The target was a JAB domain-containing protein, and the binder was a nanobody (VHH). The site comprised a helical stretch, a neighboring strand surface with both hydrophobic and arginine side chains, and a loop near the target's C-terminus.

Target sequence: MRGSSVSPVLHHPDEVSGDITGGHLESPAVKETIAGLAQRGSWEDLWRVAHSMSREVSVLFDSEGSIWVDVGTAGQVRLAPPQGARIPFRLWVHTHPWDAYWSETDLGTLAAYSRILESALVLGHDHMKRARRLGASDTEALAGDGPLSNWSSEPCLPYGAITGGGGGR

Starting nanobody: QVQLVESGGGLVQAGGSLRLSCAASGSDSWVDILGWYRQAPGKERELVAAINELIGLTYYADSVKGRFTISRDNAKNTVYLQMNSLKPEDTAVYYCAAGMNLDRFAYWGQGTQVTVSS

Here is the predicted structure of the unmutated complex.
């Protein structure tokens, strides 16, 4: 944890790839680019950056719009809110190496943060999966009771499916 | 499917104000970004302002910062663009748009004309 939010700035791809190849996975260019992609909703590109680093990545949006970026291991990244982050958290995004699904650890995180986290995304190579706090909706819950009953159970969405909704790009 | 209908355009003197409205109907649960584009004659469309509901952030083009304010009334499914200190170069057709991502908007309104006289 670095203790400060990350400016969402897209850096030139050559700079980002150079830092990654050089092993500088937490450089400002890398983390600012991750934050910039997340701010824009460029989820497939965000997954590709994480994949190129062989790391899972976590992005947290707090109540005031600050963006916090953590670089994990090849197979894990945890939601670890830094001391500056303001609750409630609007969105937690993290990447998986390949498939988007809620792992047992992810479900534990959703359960633990069910009072202060409003939405979550997990990113895979060609699809993503979402959970939102349930409101007045007929969406099914992740569980019938307990803290997971506060979260929606939604099917995966391929990255390309959004453009198919109106036929436009 | 989402349908977007703009209103509030018109003719106004430089220095004046207008408020554009965009009424949304239908639904697409993956649409979290609503915004305003404008297109002046002979120019490409440009993103003017957008609101990302998922993360609660707004975007403004540099040319309108401090003069335009985007807002949303979730109860009415309506997005507003308050345009103050209008200049002749703000003259354009203004389009409401909706999508998941700032680079691509899947849904578009029909447009409303804004004309700022000198």
């Amino acid at each position: 944890m670095r203790g400060s939010s990350v400016s969402p700035v897209l850096h030139h791809p050559d700079e980002v790839s150079g830092d990654i190849t050089g092993g500088h996975l937490e450089s400002p260019a890398v983390k600012e680019t991750i934050a910039g992609l997340a701010q824009r909703g460029s989820w497939e590109d965000l997954w590709r950056v994480a994949h190129s680093m062989s790391r899972e990545v976590s992005v947290l949006f707090d109540s005031e719009g600050s963006i916090w970026v953590d670089v994990g291991t090849a197979g894990q990244v945890r939601l670890a809110p830094p001391q500056g982050a303001r609750i409630p958290f609007r969105l937690w995004v993290h990447t998986h190496p390949w498939d988007a699904y809620w792992s047992e650890t992810d479900l534990g995180t959703l359960a633990a943060y069910s009072r202060i986290l409003e939405s979550a995304l997990v990113l895979g190579h060609d699809h993503m999966k979402r959970a939102r706090r349930l409101g007045a909706s007929d969406t099914e819950a992740l569980a019938g009771d307990g803290p997971l009953s506060n979260w929606s159970s939604e099917p995966c969405l391929p990255y390309g499916a959004i453009t198919g909704g109106g036929g436009g790009r | 499917q989402v349908q977007l209908v703009e209103s509030g355009g018109g003719l106004v003197q430089a220095g004046g104000s207008l408020r554009l409205s965009c009424a949304a109907s239908g639904s697409d649960s993956w649409v979290d970004i609503l915004g305003w584009y404008r297109q002046a004659p002979g120019k490409e469309r440009e993103l003017v302002a957008a609101i990302n509901e998922l993360i609660g952030l707004t975007y403004y083009a540099d040319s309108v910062k401090g003069r335009f304010t985007i807002s949303r009334d979730n109860a009415k499914n309506t997005v507003y663009l308050q345009m103050n200190s209008l200049k002749p170069e703000d003259t354009a057709v203004y389009y409401c748009a909706a999508g998941m991502n700032l680079d691509r908007f899947a849904y578009w309104g029909q447009g409303t004309q804004v004309t700022v006289s000198s």

Residues were numbered sequentially along each chain, rather than by an antibody scheme. All structures and binding effects came from computation, not measurement. Each trial modified the best design so far, the incumbent, and was compared with it.

## Trial 1

The CDR2 substitutions p.Leu54Ile and p.Gly56Arg replaced a leucine resting on target Leu91 and a glycine grazing target Arg90. Predicted affinity increased, and both were carried forward. Ile54 only brushed target Arg90 and Ser119, while Arg56 lay against target Glu64, close to the like charge of Arg90. The acidic neighbor may have offset that repulsion, but neither substitution could be credited alone.

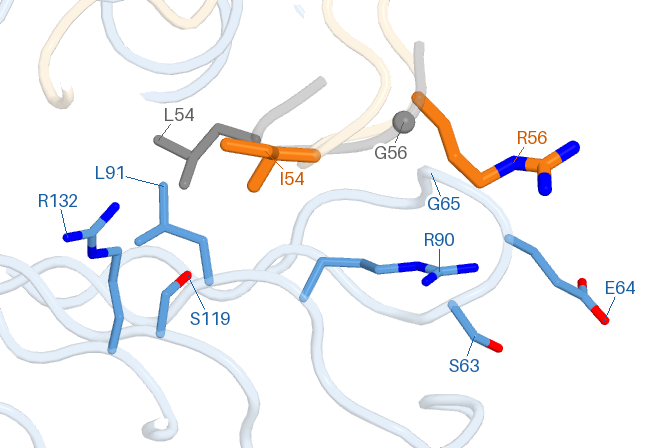
p.Leu54Ile and p.Gly56Arg near target Glu64, Arg90 and Leu91, with old side chains gray, new ones orange and target residues blue. These views use one predicted model apiece and draw its polar contacts as dashes; the discussion ignores those that don't recur across predictions.

## Trial 2

In CDR1, p.Ser29Arg replaced a serine whose backbone hydrogen-bonded to target Arg130. Computed binding was essentially unchanged, and the incumbent stayed. Arg29 kept that bond and formed a salt bridge with target Glu154, a gain perhaps cancelled by repulsion from Arg130.

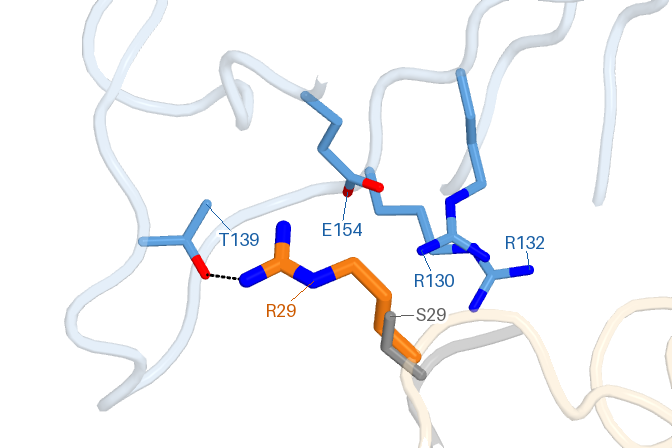
p.Ser29Arg with target Arg130 and Glu154.

## Trial 3

This trial combined p.Leu102Lys and p.Arg104Gly in CDR3. Leu102 had lain against target Arg40, sharing a backbone-to-backbone hydrogen bond; Arg104 had touched target Ile162 and hydrogen-bonded to the target's backbone at Tyr159. Predicted affinity decreased sharply, and both were discarded. No reliable binding mode emerged. A positive charge beside Arg40 or a more flexible loop might have been responsible.

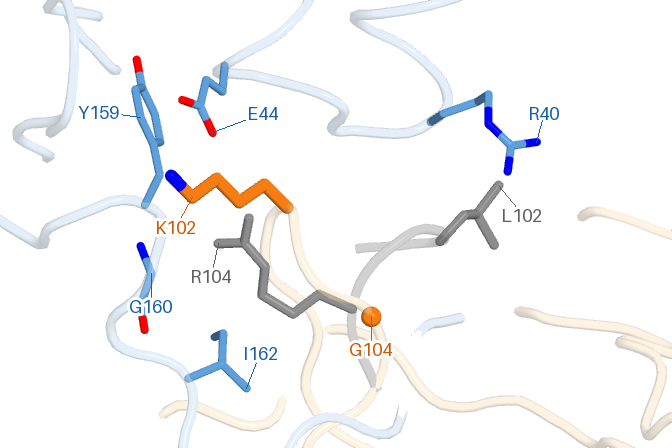
p.Leu102Lys and p.Arg104Gly, overlaid on the earlier pose, with target Arg40, Tyr159 and Ile162.

## Trial 4

Binder Ile55, in contact with target Gln39, Phe61 and Leu91, was changed by p.Ile55Thr. Computed binding went up, and the variant became the incumbent. Thr55 retained Phe61 and Leu91, while the nanobody shifted so that its Leu57 left target Gln39 for Phe61, Gly65 and Ile67. The smaller branched side chain probably let CDR2 settle onto this hydrophobic patch.

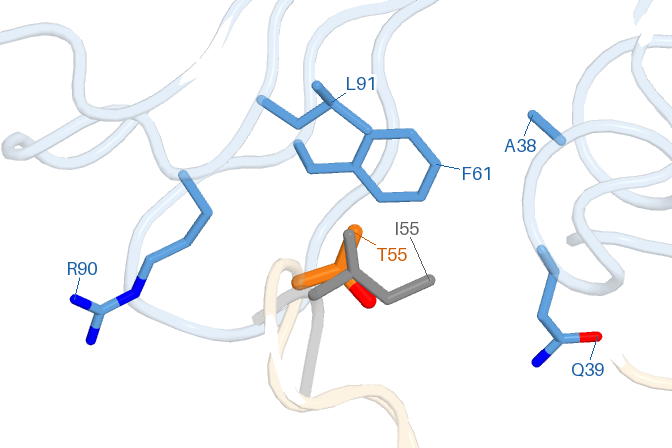
p.Ile55Thr with target Gln39, Phe61 and Leu91.

## Trial 5

In CDR3, p.Met100Phe altered a contact with target Met128, and p.Leu102Asp replaced the leucine against target Arg40. A large decrease in predicted affinity followed, and neither was kept. The complex could not be modelled with confidence. The rigid ring may have fitted poorly, or aspartate may have lacked the necessary nonpolar surface.

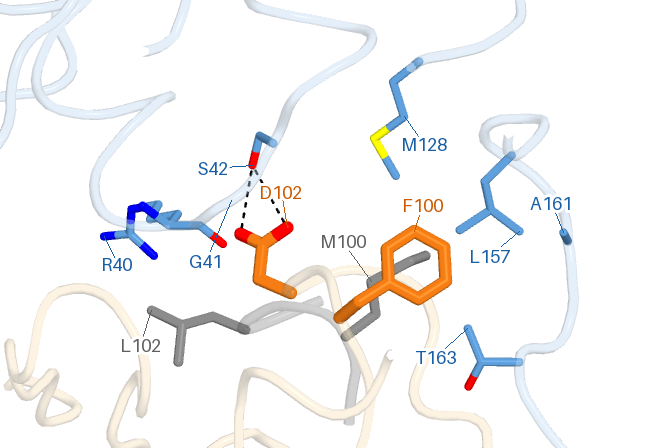
p.Met100Phe and p.Leu102Asp with target Arg40 and Met128.

## Trial 6

Here p.Asp28Thr accompanied the reversion p.Arg56Gly. Asp28 in CDR1 had touched target Thr163 and hydrogen-bonded to the target's backbone at Gly164; Arg56 had rested against target Arg90. Computed binding went down, leaving the incumbent in place. Thr28 found no stable partner, Gly56 scarcely reached Arg90, and binder Ser29 lost its backbone bond to target Arg130. These losses apparently outweighed any relief from charge repulsion.

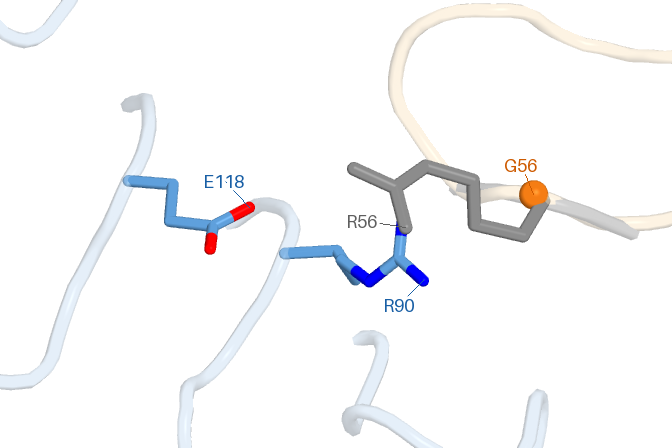
p.Arg56Gly with target Arg90 and Glu118.

## Trial 7

The substitution p.Asp28Asn, at the same contact with target Thr163 and Gly164, was paired with p.Leu57Lys, where leucine covered target Phe61, Gly65 and Ile67. Predicted affinity decreased, so both were dropped. Asn28 only skimmed target Ile162. Lys57 kept the patch, reached target Gln39 and hydrogen-bonded to the Gly65 backbone. Either the lost Asp28 contacts or a charge on a hydrophobic surface could have explained the decline.

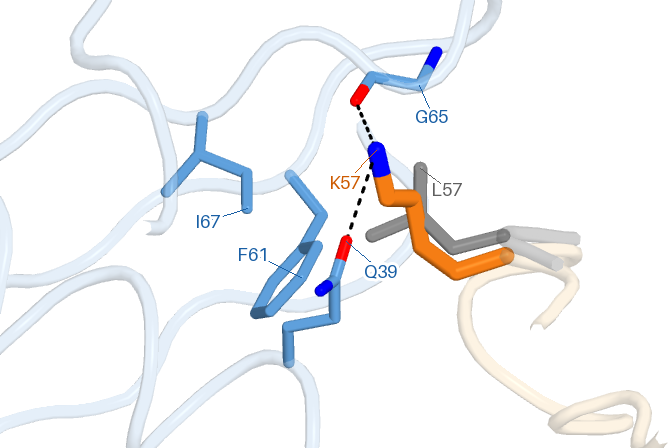
p.Leu57Lys with target Gln39, Phe61, Gly65 and Ile67.

## Trial 8

The CDR3 substitutions p.Phe105Met and p.Ala106Asp replaced residues that only brushed the target's tail, Phe105 at Gly167 and Ala106 around Thr163 to Gly167. Computed binding went up, and both entered the incumbent. Met105 made no lasting contact, Asp106 met target Ile162, and binder Ile54 came to rest on target Leu91. Hydrogen bonds to target Gly41, Ser42 and Gly164 were lost, so the contacts did not clearly explain the gain.

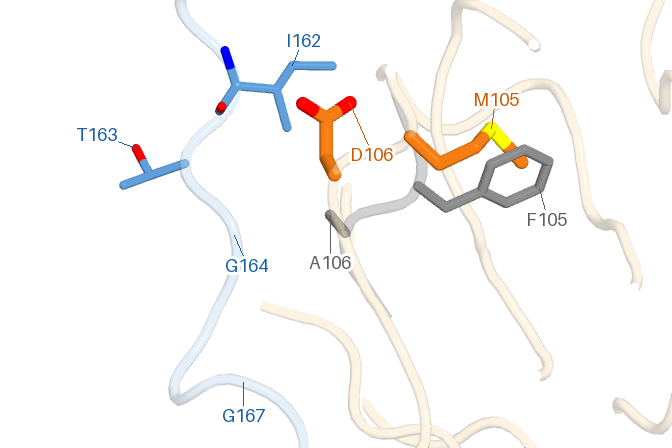
p.Phe105Met and p.Ala106Asp with target Ile162, Thr163 and Gly167.

## Trial 9

With p.Ile54Thr, a smaller polar residue replaced the isoleucine on target Leu91. Predicted affinity decreased, and isoleucine was retained. Thr54 still touched Leu91, but binder Ser29 lost a hydrogen bond to target Arg130, and binder Met100 left target Leu157. Threonine probably offered Leu91 too little hydrophobic surface.

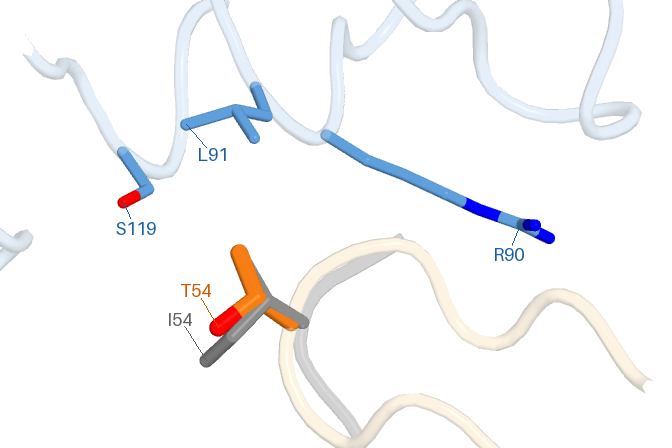
p.Ile54Thr with target Arg90, Leu91 and Ser119.

## Trial 10

Binder Arg104, by then only grazing target Gly160, was replaced through p.Arg104Tyr. Computed binding held about level, and the incumbent stood. Tyr104 made only glancing contact with target Thr163, Gly168 and Arg169, suggesting a peripheral position.

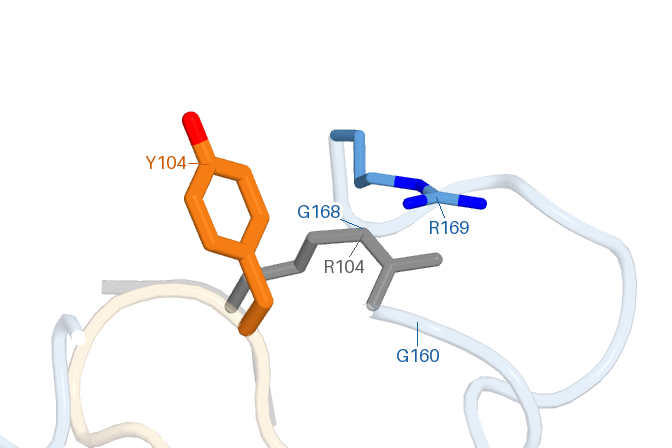
p.Arg104Tyr with target Gly160, Gly168 and Arg169.

## Trial 11

The substitutions p.Thr55Asp and p.Leu102Glu introduced acids where threonine had contacted target Phe61 and Leu91, and leucine target Arg40. Computed binding went down steeply, and neither was adopted. No dependable pose was obtained. Burying a carboxylate against the hydrophobic patch was a plausible cause, as was losing the nonpolar side chain at binder position 102.

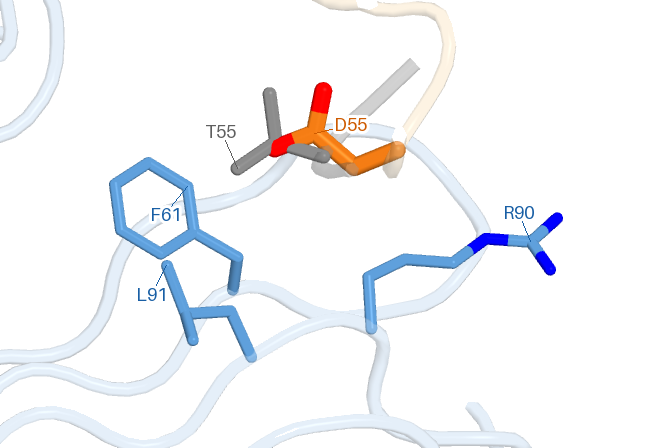
p.Thr55Asp and p.Leu102Glu's partner site at position 55, overlaid on the earlier pose, with target Phe61, Arg90 and Leu91.

## Trial 12

The reversion p.Ile54Leu restored the starting residue at the contact with target Leu91. Predicted affinity decreased greatly, and Ile54 stayed. Leu54 touched Leu91 and also reached target Arg130 and Arg132, while binder Ser29 lost a hydrogen bond to Arg130 and binder Trp30 lost contact with it. Leucine's different branching may have disturbed the seating of CDR1.

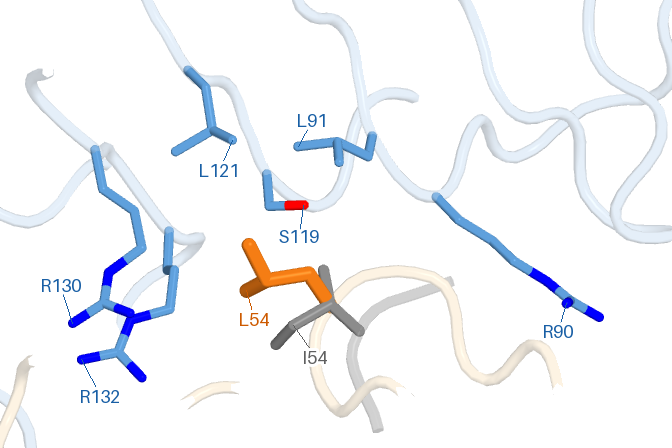
p.Ile54Leu with target Leu91, Arg130 and Arg132.

## Trial 13

In CDR3, p.Asp106Tyr replaced the aspartate lying against target Ile162. There was no appreciable change in computed binding, and the incumbent was kept. Tyr106 merely skimmed target Leu157, Ala161 and Thr163, implying that neither the negative charge nor the Ile162 contact was essential here.

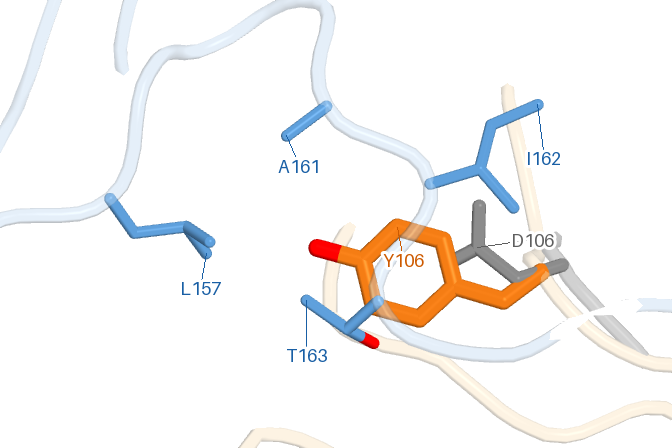
p.Asp106Tyr with target Leu157, Ile162 and Thr163.

## Trial 14

The leucine covering target Phe61, Gly65 and Ile67 was exchanged by p.Leu57Glu. Computed binding went down by a wide margin, and the substitution was rejected. Glu57 retained Phe61 and Gly65 but lost Ile67. As with lysine earlier, a charged group probably suited this nonpolar surface poorly.

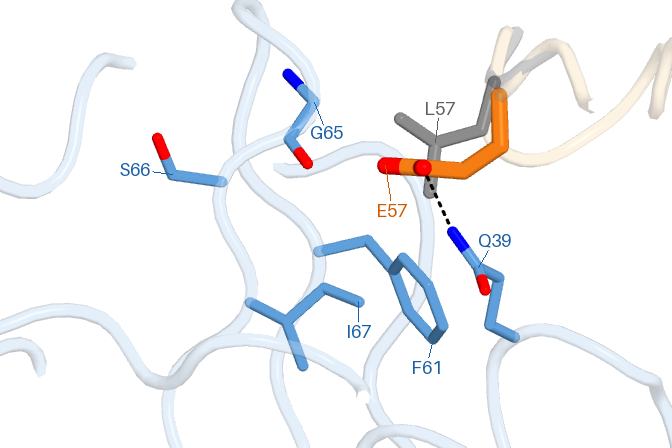
p.Leu57Glu with target Phe61, Gly65 and Ile67.

## Trial 15

This trial combined p.Ile54Leu, at the contact with target Leu91, and p.Arg104Tyr, at the faint contact with target Gly160. Predicted affinity decreased sharply, so the incumbent remained. Leu54 again reached target Arg130 and Arg132, binder Ser29 again lost a bond to Arg130, and Tyr104 had no steady partner. Given how each substitution fared alone, leucine was the likely cause.

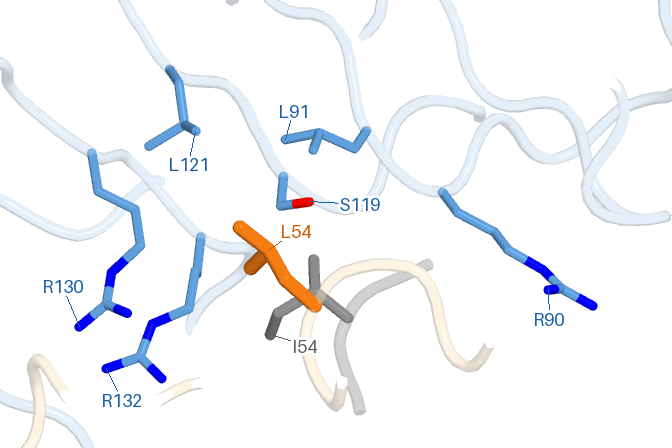
p.Ile54Leu with target Leu91, Leu121, Arg130 and Arg132.

## Trial 16

The substitution p.Leu102Ile altered the residue that lay against target Arg40 and hydrogen-bonded to its backbone. Predicted affinity stayed much the same, and leucine was kept. Ile102 preserved both interactions, suggesting that either aliphatic shape could lie along the arginine's hydrocarbon stem.

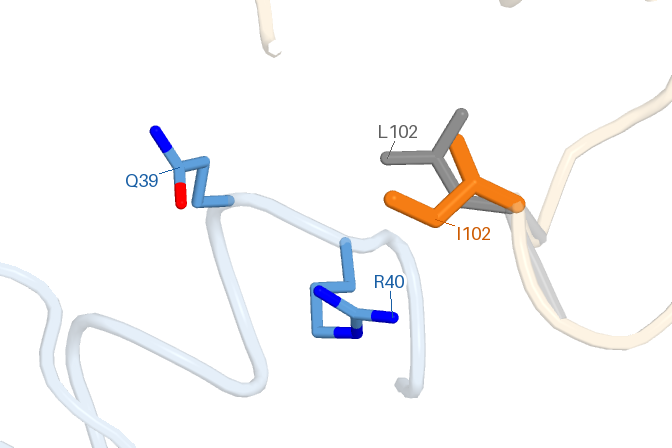
p.Leu102Ile with target Gln39 and Arg40.

## Final design and target preferences

The best design carried p.Leu54Ile, p.Ile55Thr, p.Gly56Arg, p.Phe105Met and p.Ala106Asp. Its predicted affinity was far higher than at the start, and its interface was modelled with confidence.

Final nanobody: QVQLVESGGGLVQAGGSLRLSCAASGSDSWVDILGWYRQAPGKERELVAAINEITRLTYYADSVKGRFTISRDNAKNTVYLQMNSLKPEDTAVYYCAAGMNLDRMDYWGQGTQVTVSS

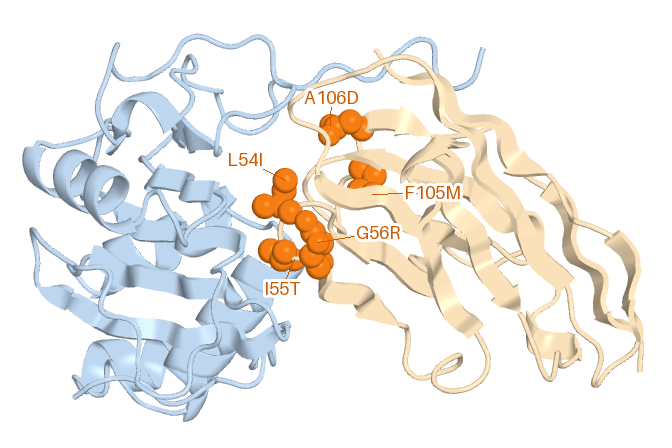
The final complex, with the target pale blue, the binder pale orange and side chains differing from the start as orange spheres.

The predictions favored a closely fitted, largely nonpolar CDR2: isoleucine at binder position 54 against target Leu91, the smaller threonine at 55 against Phe61 and Leu91, and leucine at 57 over Phe61, Gly65 and Ile67. Binder Arg56 was accommodated beside target Arg90, although its contribution was never isolated.

Elsewhere, binder Ser29 hydrogen-bonded to target Arg130, while binder Trp30 and Met100 covered target Met128, Leu157 and Ile162. Target Arg40 was held by a salt bridge from binder Asp103 and by binder residue 102, where leucine and isoleucine served about equally. Binder positions 29, 104 and 106 each tolerated a very different side chain.

The predictions argued most directly against leucine or threonine at binder position 54 and glutamate at 57. Replacing Asp28, introducing Phe100 or Gly104, and placing Asp55, Lys57 or any tested charge at 102 also accompanied lower computed binding, but only in paired substitutions.